Engineer: The target is a superoxide dismutase from Burkholderiaceae.

Target sequence: MKYLALLELGPDQQISALGPHLLCEEIAVWDAYRRGALREMYFQKDPLVVSLVLEAADTEAVRSELAKLPLIGHELLQARIVTMGPWLPLEKLFDKNLLKDNEHE

Starting minibinder: MSEEEFGEDEVFEYFEFLFAFIKIARALGATNLDIDDIKELYEVWKNGSFEDFLRRFLEIIRRKQ

Predicted starting complex, target first:
């Protein structure tokens, strides 16, 4: 099951404080990818948001994976787990639209 | 030592690297990189073109066979 985690600076933290931990973070991110837990990663600069697409059994497993990341463990970033709603995947909606377009000509 | 000063721009560049690195690693099926390989790819990312980065990435993967 896929989850979205949004990572933002922790309270009273500065972006420059991340610097000393970036190598260890890369190692942990690589390990998460290699194990299949991390699928995709996106970055927003202003405000700083790191978006992770994670593969996990449930939200507890997501929190366990996030806790392995040094930036989370040192409380430099905080994570919010975004619950996927009950709405349909985009591919399913796209397929319906293709059928509707064919009907309308 | 002088490279230990992290401005906001360097942190942002690092995240851009990490995004590209993971996406390409997944596309190539790479699973056997060590810390020195990743550090080298970051240096190529900073100092070269995207083509230089991709070329070096492929060379490292071939070397690991």
């Amino acid at each position: 099951m896929k989850y979205l985690a949004l990572l933002e600076l922790g309270p009273d933290q500065q972006i420059s404080a991340l610097g000393p931990h970036l190598l260890c973070e890369e190692i942990a991110v690589w390990d998460a990818y290699r194990r299949g837990a991390l699928r995709e990663m996106y970055f927003q600069k202003d405000p700083l948001v790191v978006s992770l697409v994670l593969e996990a059994a449930d939200t507890e497993a997501v929190r366990s994976e996030l806790a392995k990341l040094p930036l989370i463990g040192h409380e430099l970033l905080q994570a919010r787990i975004v619950t996927m709603g009950p709405w349909l995947p985009l591919e399913k909606l796209f397929d319906k639209n293709l059928l509707k377009d064919n009907e309308h000509e | 030592m002088s490279e230990e000063e992290f401005g906001e721009d360097e942190v942002f560049e690092y995240f851009e690297f990490l995004f590209a690195f993971i996406k390409i690693a997944r596309a190539l099926g790479a699973t056997n990189l060590d810390i020195d390989d990743i550090k080298e790819l970051y240096e190529v990312w900073k100092n070269g073109s995207f083509e230089d980065f991709l070329r070096r990435f492929l060379e490292i993967i071939r070397r690991k066979q």

Analyst: All structures and binding outcomes here are computational predictions, and none comes from an assay.

Engineer: The first round is Leu18Val. In the binder's first helix, Leu18 touches target Glu26, Val29 and Met41. Which way does predicted affinity shift?

Analyst: Neither way; it is likely unchanged, so the starting design remains the baseline. Valine keeps Glu26 and Met41 but misses Val29, suggesting that a slightly smaller hydrophobic side chain suffices.

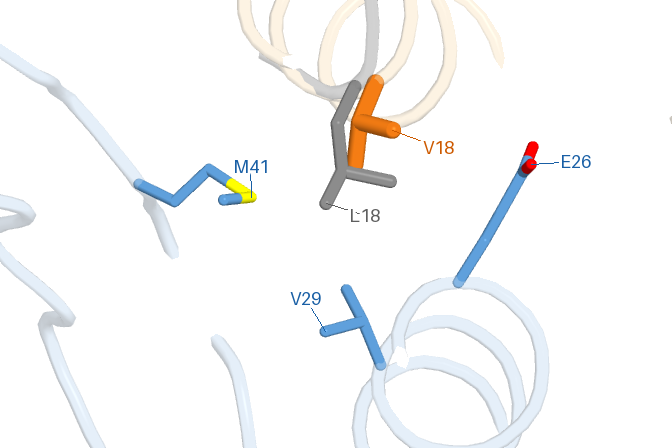
Leu18Val beside target Glu26, Val29 and Met41, with the old side chain gray, the new one orange and target residues blue. Here and below, any dashes link polar atoms that lie close in one sampled model; the discussion ignores those that don't recur across predictions.

Engineer: Next is Ile38Leu, in the binder's second helix, where isoleucine meets target Glu26 and Trp30. Does the model gain or lose affinity?

Analyst: It gains predicted affinity and becomes the baseline. Leucine keeps both partners and adds target Ile27. Branching farther from the backbone probably lets it fit this largely hydrophobic surface better.

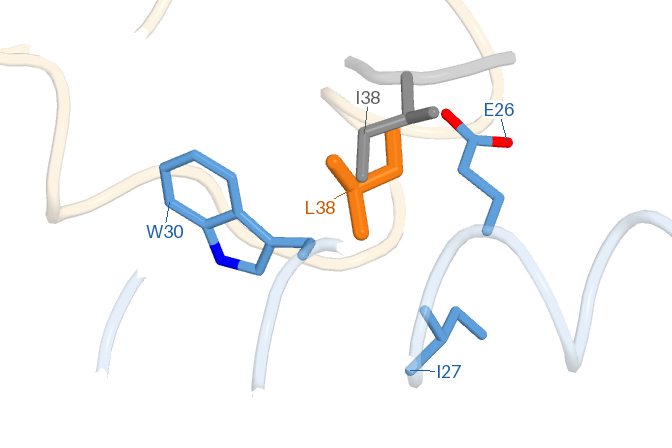
Ile38Leu with target Glu26, Ile27 and Trp30.

Engineer: Leu18Tyr returns to the binder leucine lying against target Glu26, Val29 and Met41. Is predicted binding worse than the baseline's?

Analyst: Yes, far worse, so Leu18 stays. No reliable bound arrangement emerges. Since valine is tolerated, the space probably cannot accommodate a large ring with a polar tip.

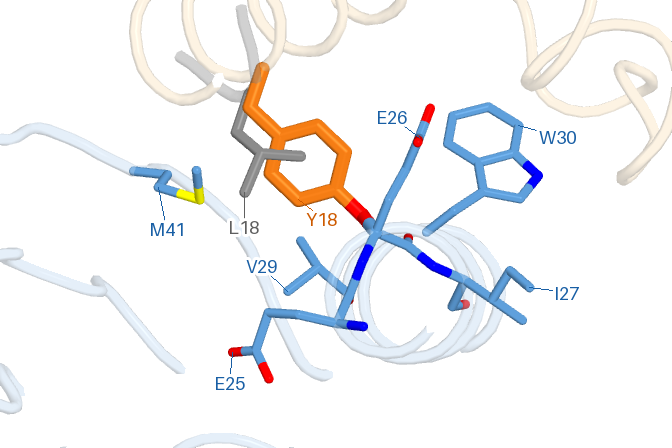
Leu18Tyr amid target Glu26, Val29, Trp30 and Met41.

Engineer: Lys39Phe replaces a second-helix lysine that touches target Leu23. Is that a modelled gain or loss?

Analyst: Seemingly a wash, and the baseline stands. The ring contacts target Leu23 and Ile27, but lysine's long hydrocarbon stem may already provide what is useful here.

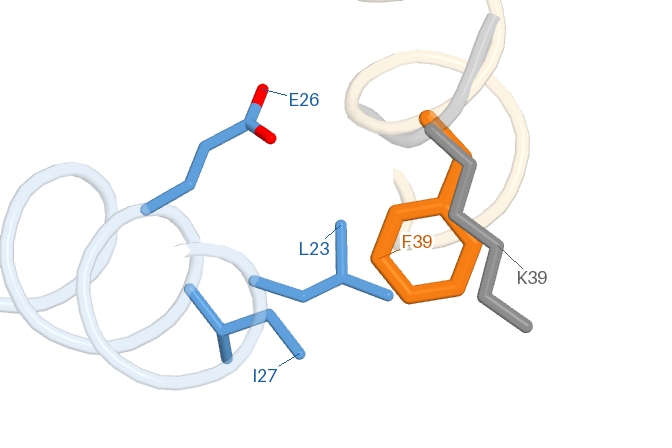
Lys39Phe near target Leu23, Glu26 and Ile27.

Engineer: Now Phe15Val. This first-helix ring nestles among target Leu18, Met41, Phe43, Leu48, Val50 and Leu71. Where does predicted affinity go?

Analyst: Sharply downward, so Phe15 stays. The model cannot place the variant with confidence. Valine is probably too short to fill this hydrophobic pocket, depriving the binder of an anchor.

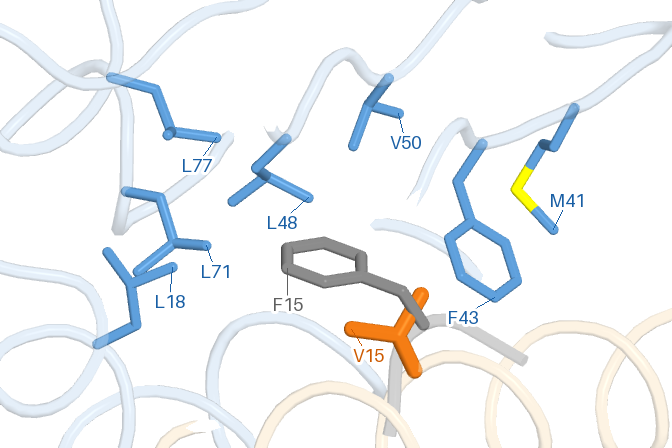
Phe15Val among target Leu18, Met41, Phe43, Leu48, Val50 and Leu71.

Engineer: Tyr14Phe removes a hydroxyl from the first helix. The tyrosine touches target Leu22, Glu25 and Glu26, with hydrogen bonds to Leu22's backbone and to Glu26. Is affinity expected to rise or fall?

Analyst: It is predicted to rise, making this the baseline. Phenylalanine keeps all three neighbours without the hydrogen bonds. Those bonds may not have repaid the cost of stripping water from the hydroxyl.

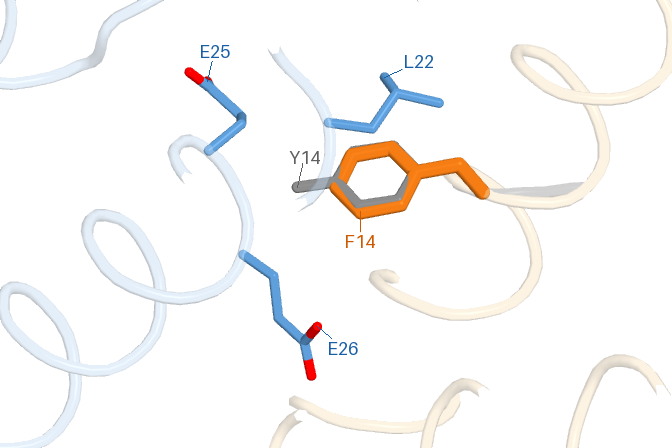
Tyr14Phe with target Leu22, Glu25 and Glu26.

Engineer: Ala30Val lies in the loop between the binder's helices, where alanine makes a backbone hydrogen bond with target Tyr33. Is the variant predicted to bind worse?

Analyst: No, far better, and it is the new baseline. Valine keeps that bond and reaches target Trp30, plausibly covering more of its hydrophobic ring. Elsewhere, binder Glu16 gains a salt bridge with target Lys45, while binder Phe19 and Phe21 pick up target Met41 and Glu26, respectively.

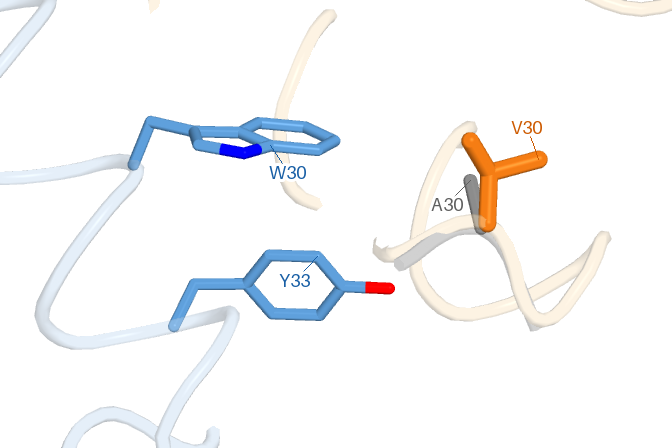
Ala30Val beside target Trp30 and Tyr33.

Engineer: Phe12Tyr alters a first-helix ring resting against target Ile15, Lys45 and Leu48. Does predicted binding benefit or suffer?

Analyst: Apparently neither, so Phe12 remains. Tyrosine has the same partners, and its hydroxyl presumably finds room without adding anything useful.

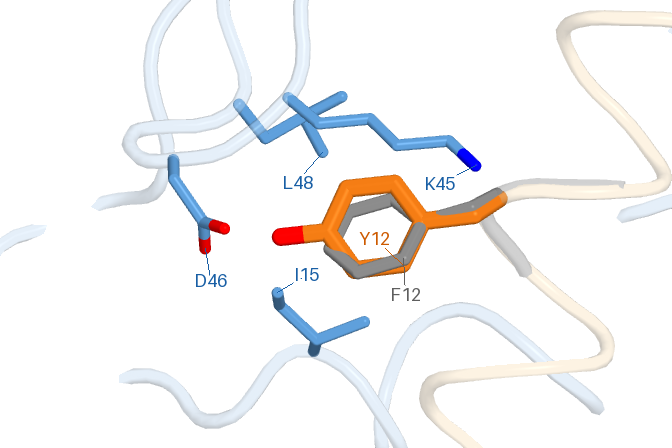
Phe12Tyr with target Ile15, Lys45, Asp46 and Leu48.

Engineer: Take Ile22Leu, in the first helix. Isoleucine sits against target Val29, Trp30 and Tyr33. In which direction does computed affinity move?

Analyst: Downward; it likely drops, and Ile22 stays. Leucine retains Val29 and Tyr33, but both it and binder Ala25 lose target Trp30. The two side chains are the same size, so shape probably matters here.

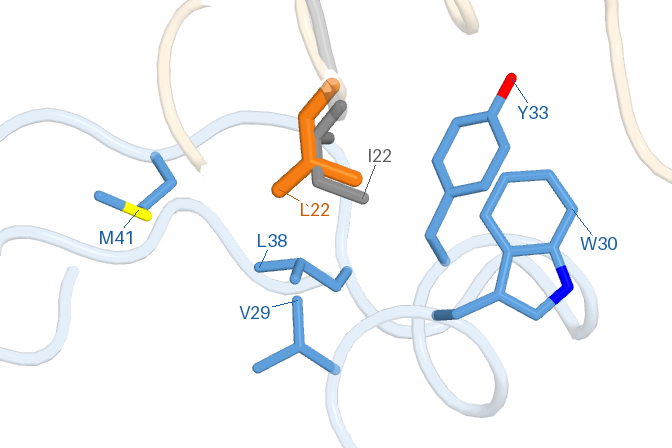
Ile22Leu near target Val29, Trp30 and Tyr33.

Engineer: Phe14Ile revisits the binder ring now touching target Leu22 and Glu26. Does it gain or lose predicted affinity?

Analyst: It loses heavily in the prediction, so Phe14 is kept. Isoleucine touches only Leu22, and binder Val30 slips off target Trp30. Alongside the tyrosine result, this suggests the site prefers the reach of a flat ring, ideally without a hydroxyl.

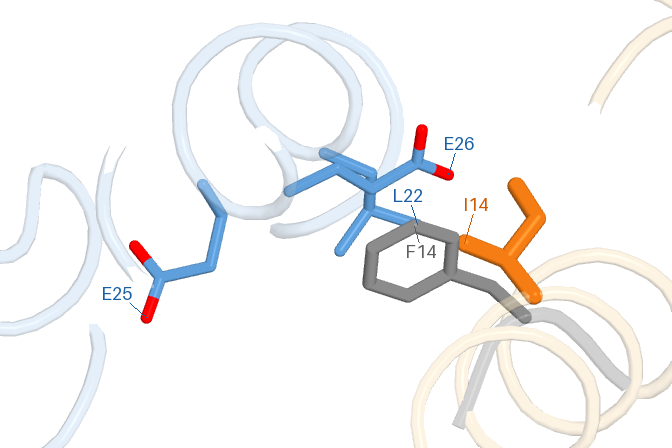
Phe14Ile beside target Leu22, Glu25 and Glu26.

Engineer: Phe19His changes a first-helix ring lying on the target strand at Met41, Tyr42 and Phe43. Is modelled binding worse?

Analyst: No, it is about equivalent, leaving the baseline unchanged. Histidine keeps target Tyr42 and hydrogen-bonds to the backbone of Met41, perhaps offsetting the lost hydrophobic contact. Binder Glu16's salt bridge also disappears, at no evident net cost.

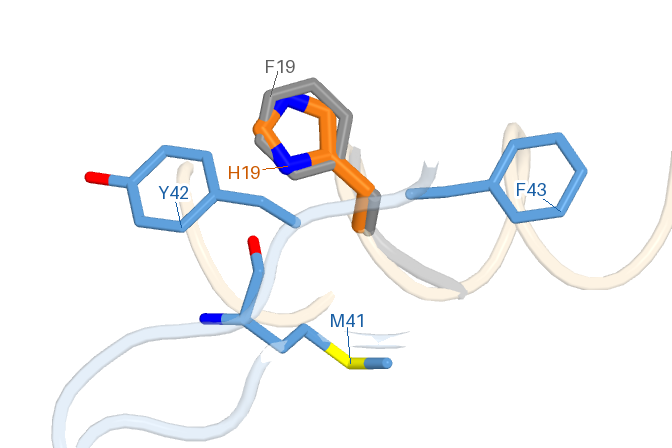
Phe19His along target Met41, Tyr42 and Phe43.

Engineer: Glu10Leu replaces a first-helix glutamate with no lasting hold on the target. Do you expect a gain or a loss?

Analyst: The prediction is a wash, so Glu10 stays. Leucine reaches target Leu22, but that contact may be too peripheral to matter.

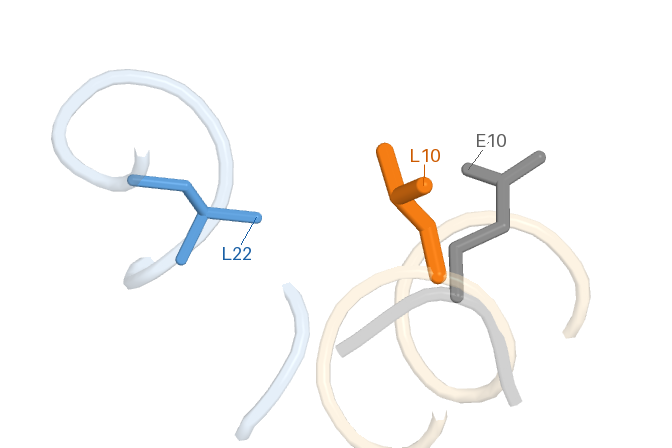
Glu10Leu next to target Leu22.

Engineer: Ile35Val shortens a second-helix residue that only grazes target Ile27. How does predicted affinity shift?

Analyst: It likely stays level, and the baseline holds. Valine settles against Ile27, so either branched side chain seems adequate.

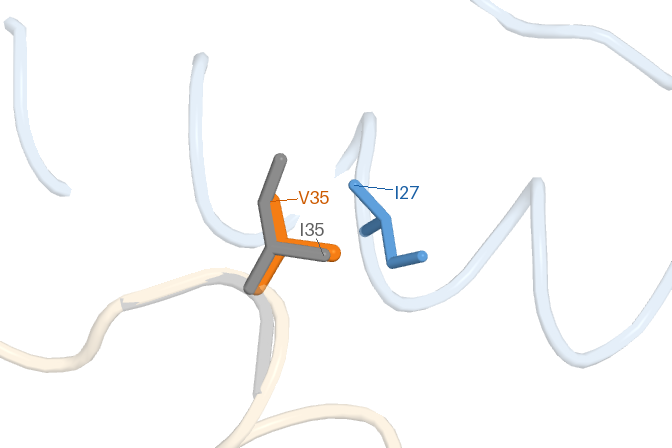
Ile35Val beside target Ile27.

Engineer: Phe6Glu puts a charge in the binder's opening loop, where phenylalanine touches target Gly19 and Pro20. Is predicted affinity gained or lost?

Analyst: Neither, and Phe6 is retained. Glutamate makes no persistent target contact, which suggests the ring contributes little. Binder Ile22 also loses target Trp30 here, so that contact alone cannot explain the Ile22Leu result.

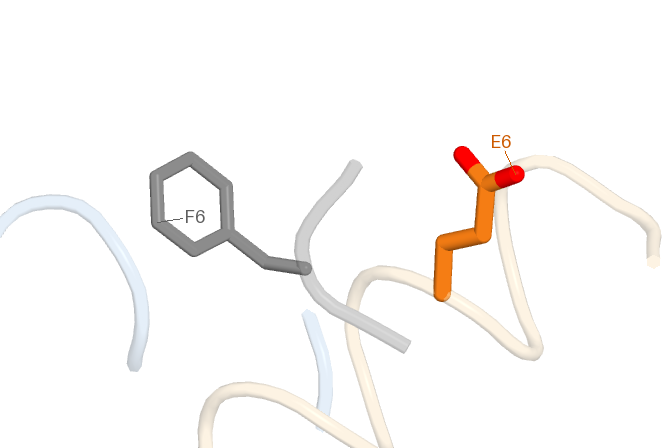
Phe6Glu with the old binder laid onto the new pose and no target residue close enough to draw.

Engineer: Ile22Trp enlarges the binder residue seated against target Val29, Trp30 and Tyr33. Is the computed binding worse?

Analyst: Yes, much worse, so isoleucine stays again. Tryptophan keeps Tyr33 but trades Val29 and Trp30 for the target stretch from Leu38 to Met41. Binder Arg26 also loses its backbone hydrogen bond with target Tyr33. Like leucine, tryptophan probably fits the original niche poorly, despite its wider reach.

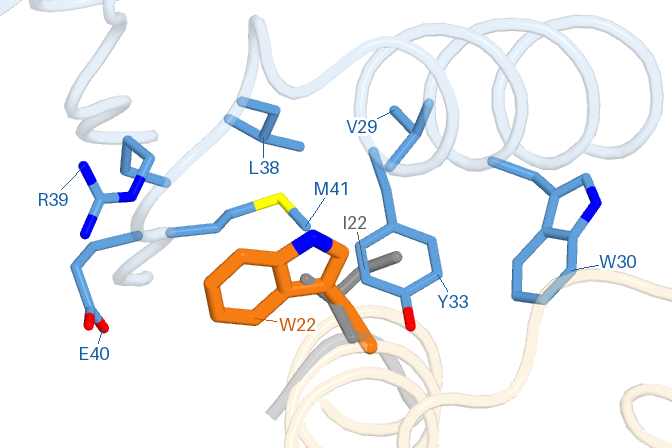
Ile22Trp among target Val29, Trp30, Tyr33 and Leu38 through Met41.

Engineer: Leu33Ile is in the binder's connecting loop, where leucine leans on target Trp30. Is this a predicted gain or loss?

Analyst: Seemingly a large loss, so Leu33 stays. Isoleucine still touches Trp30 and adds a backbone hydrogen bond to it, so its own contacts don't explain the drop. Binder Val30 loses target Trp30, however, hinting that branching near the backbone disturbs the loop.

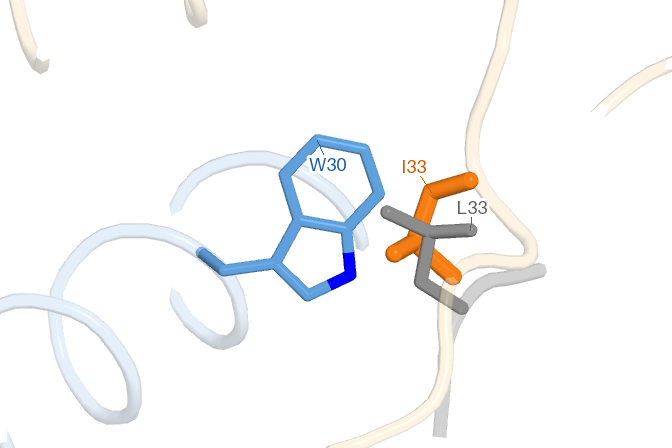
Leu33Ile against target Trp30.

Engineer: Which design comes out best overall?

Analyst: The one carrying Ile38Leu, Tyr14Phe and Ala30Val. It is predicted to bind far better than the starting design, with a confidently modelled interface.

Final sequence: MSEEEFGEDEVFEFFEFLFAFIKIARALGVTNLDIDDLKELYEVWKNGSFEDFLRRFLEIIRRKQ

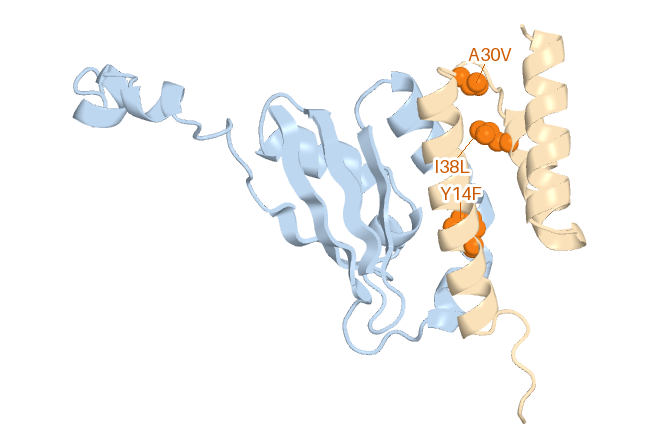
The whole final complex, with the target pale blue, the binder pale orange and side chains that differ from the start as orange spheres.

Engineer: What does this target want from a binder?

Analyst: The predictions favor well-fitted hydrophobic side chains in two regions. In one, binder Phe15 fills the pocket formed by target Leu18, Phe43, Leu48 and Val50, while binder Phe14 lays a plain aromatic ring across target Leu22 and Glu26. In the other, binder Ile22, Val30, Leu33 and Leu38 gather around target Trp30, and branching appears to matter: isoleucine is preferred at 22, but leucine at 33 and 38. Between the regions, binder position 18 suits a modest aliphatic residue, leucine or valine.

The predictions argue against swapping the rings at binder positions 14 and 15 for smaller branched residues, or forcing large rings into 18 and 22. Positions 6, 10, 12, 19, 35 and 39 each tolerate the one substitution tried, and an extra contact or hydrogen bond does not by itself mean tighter predicted binding.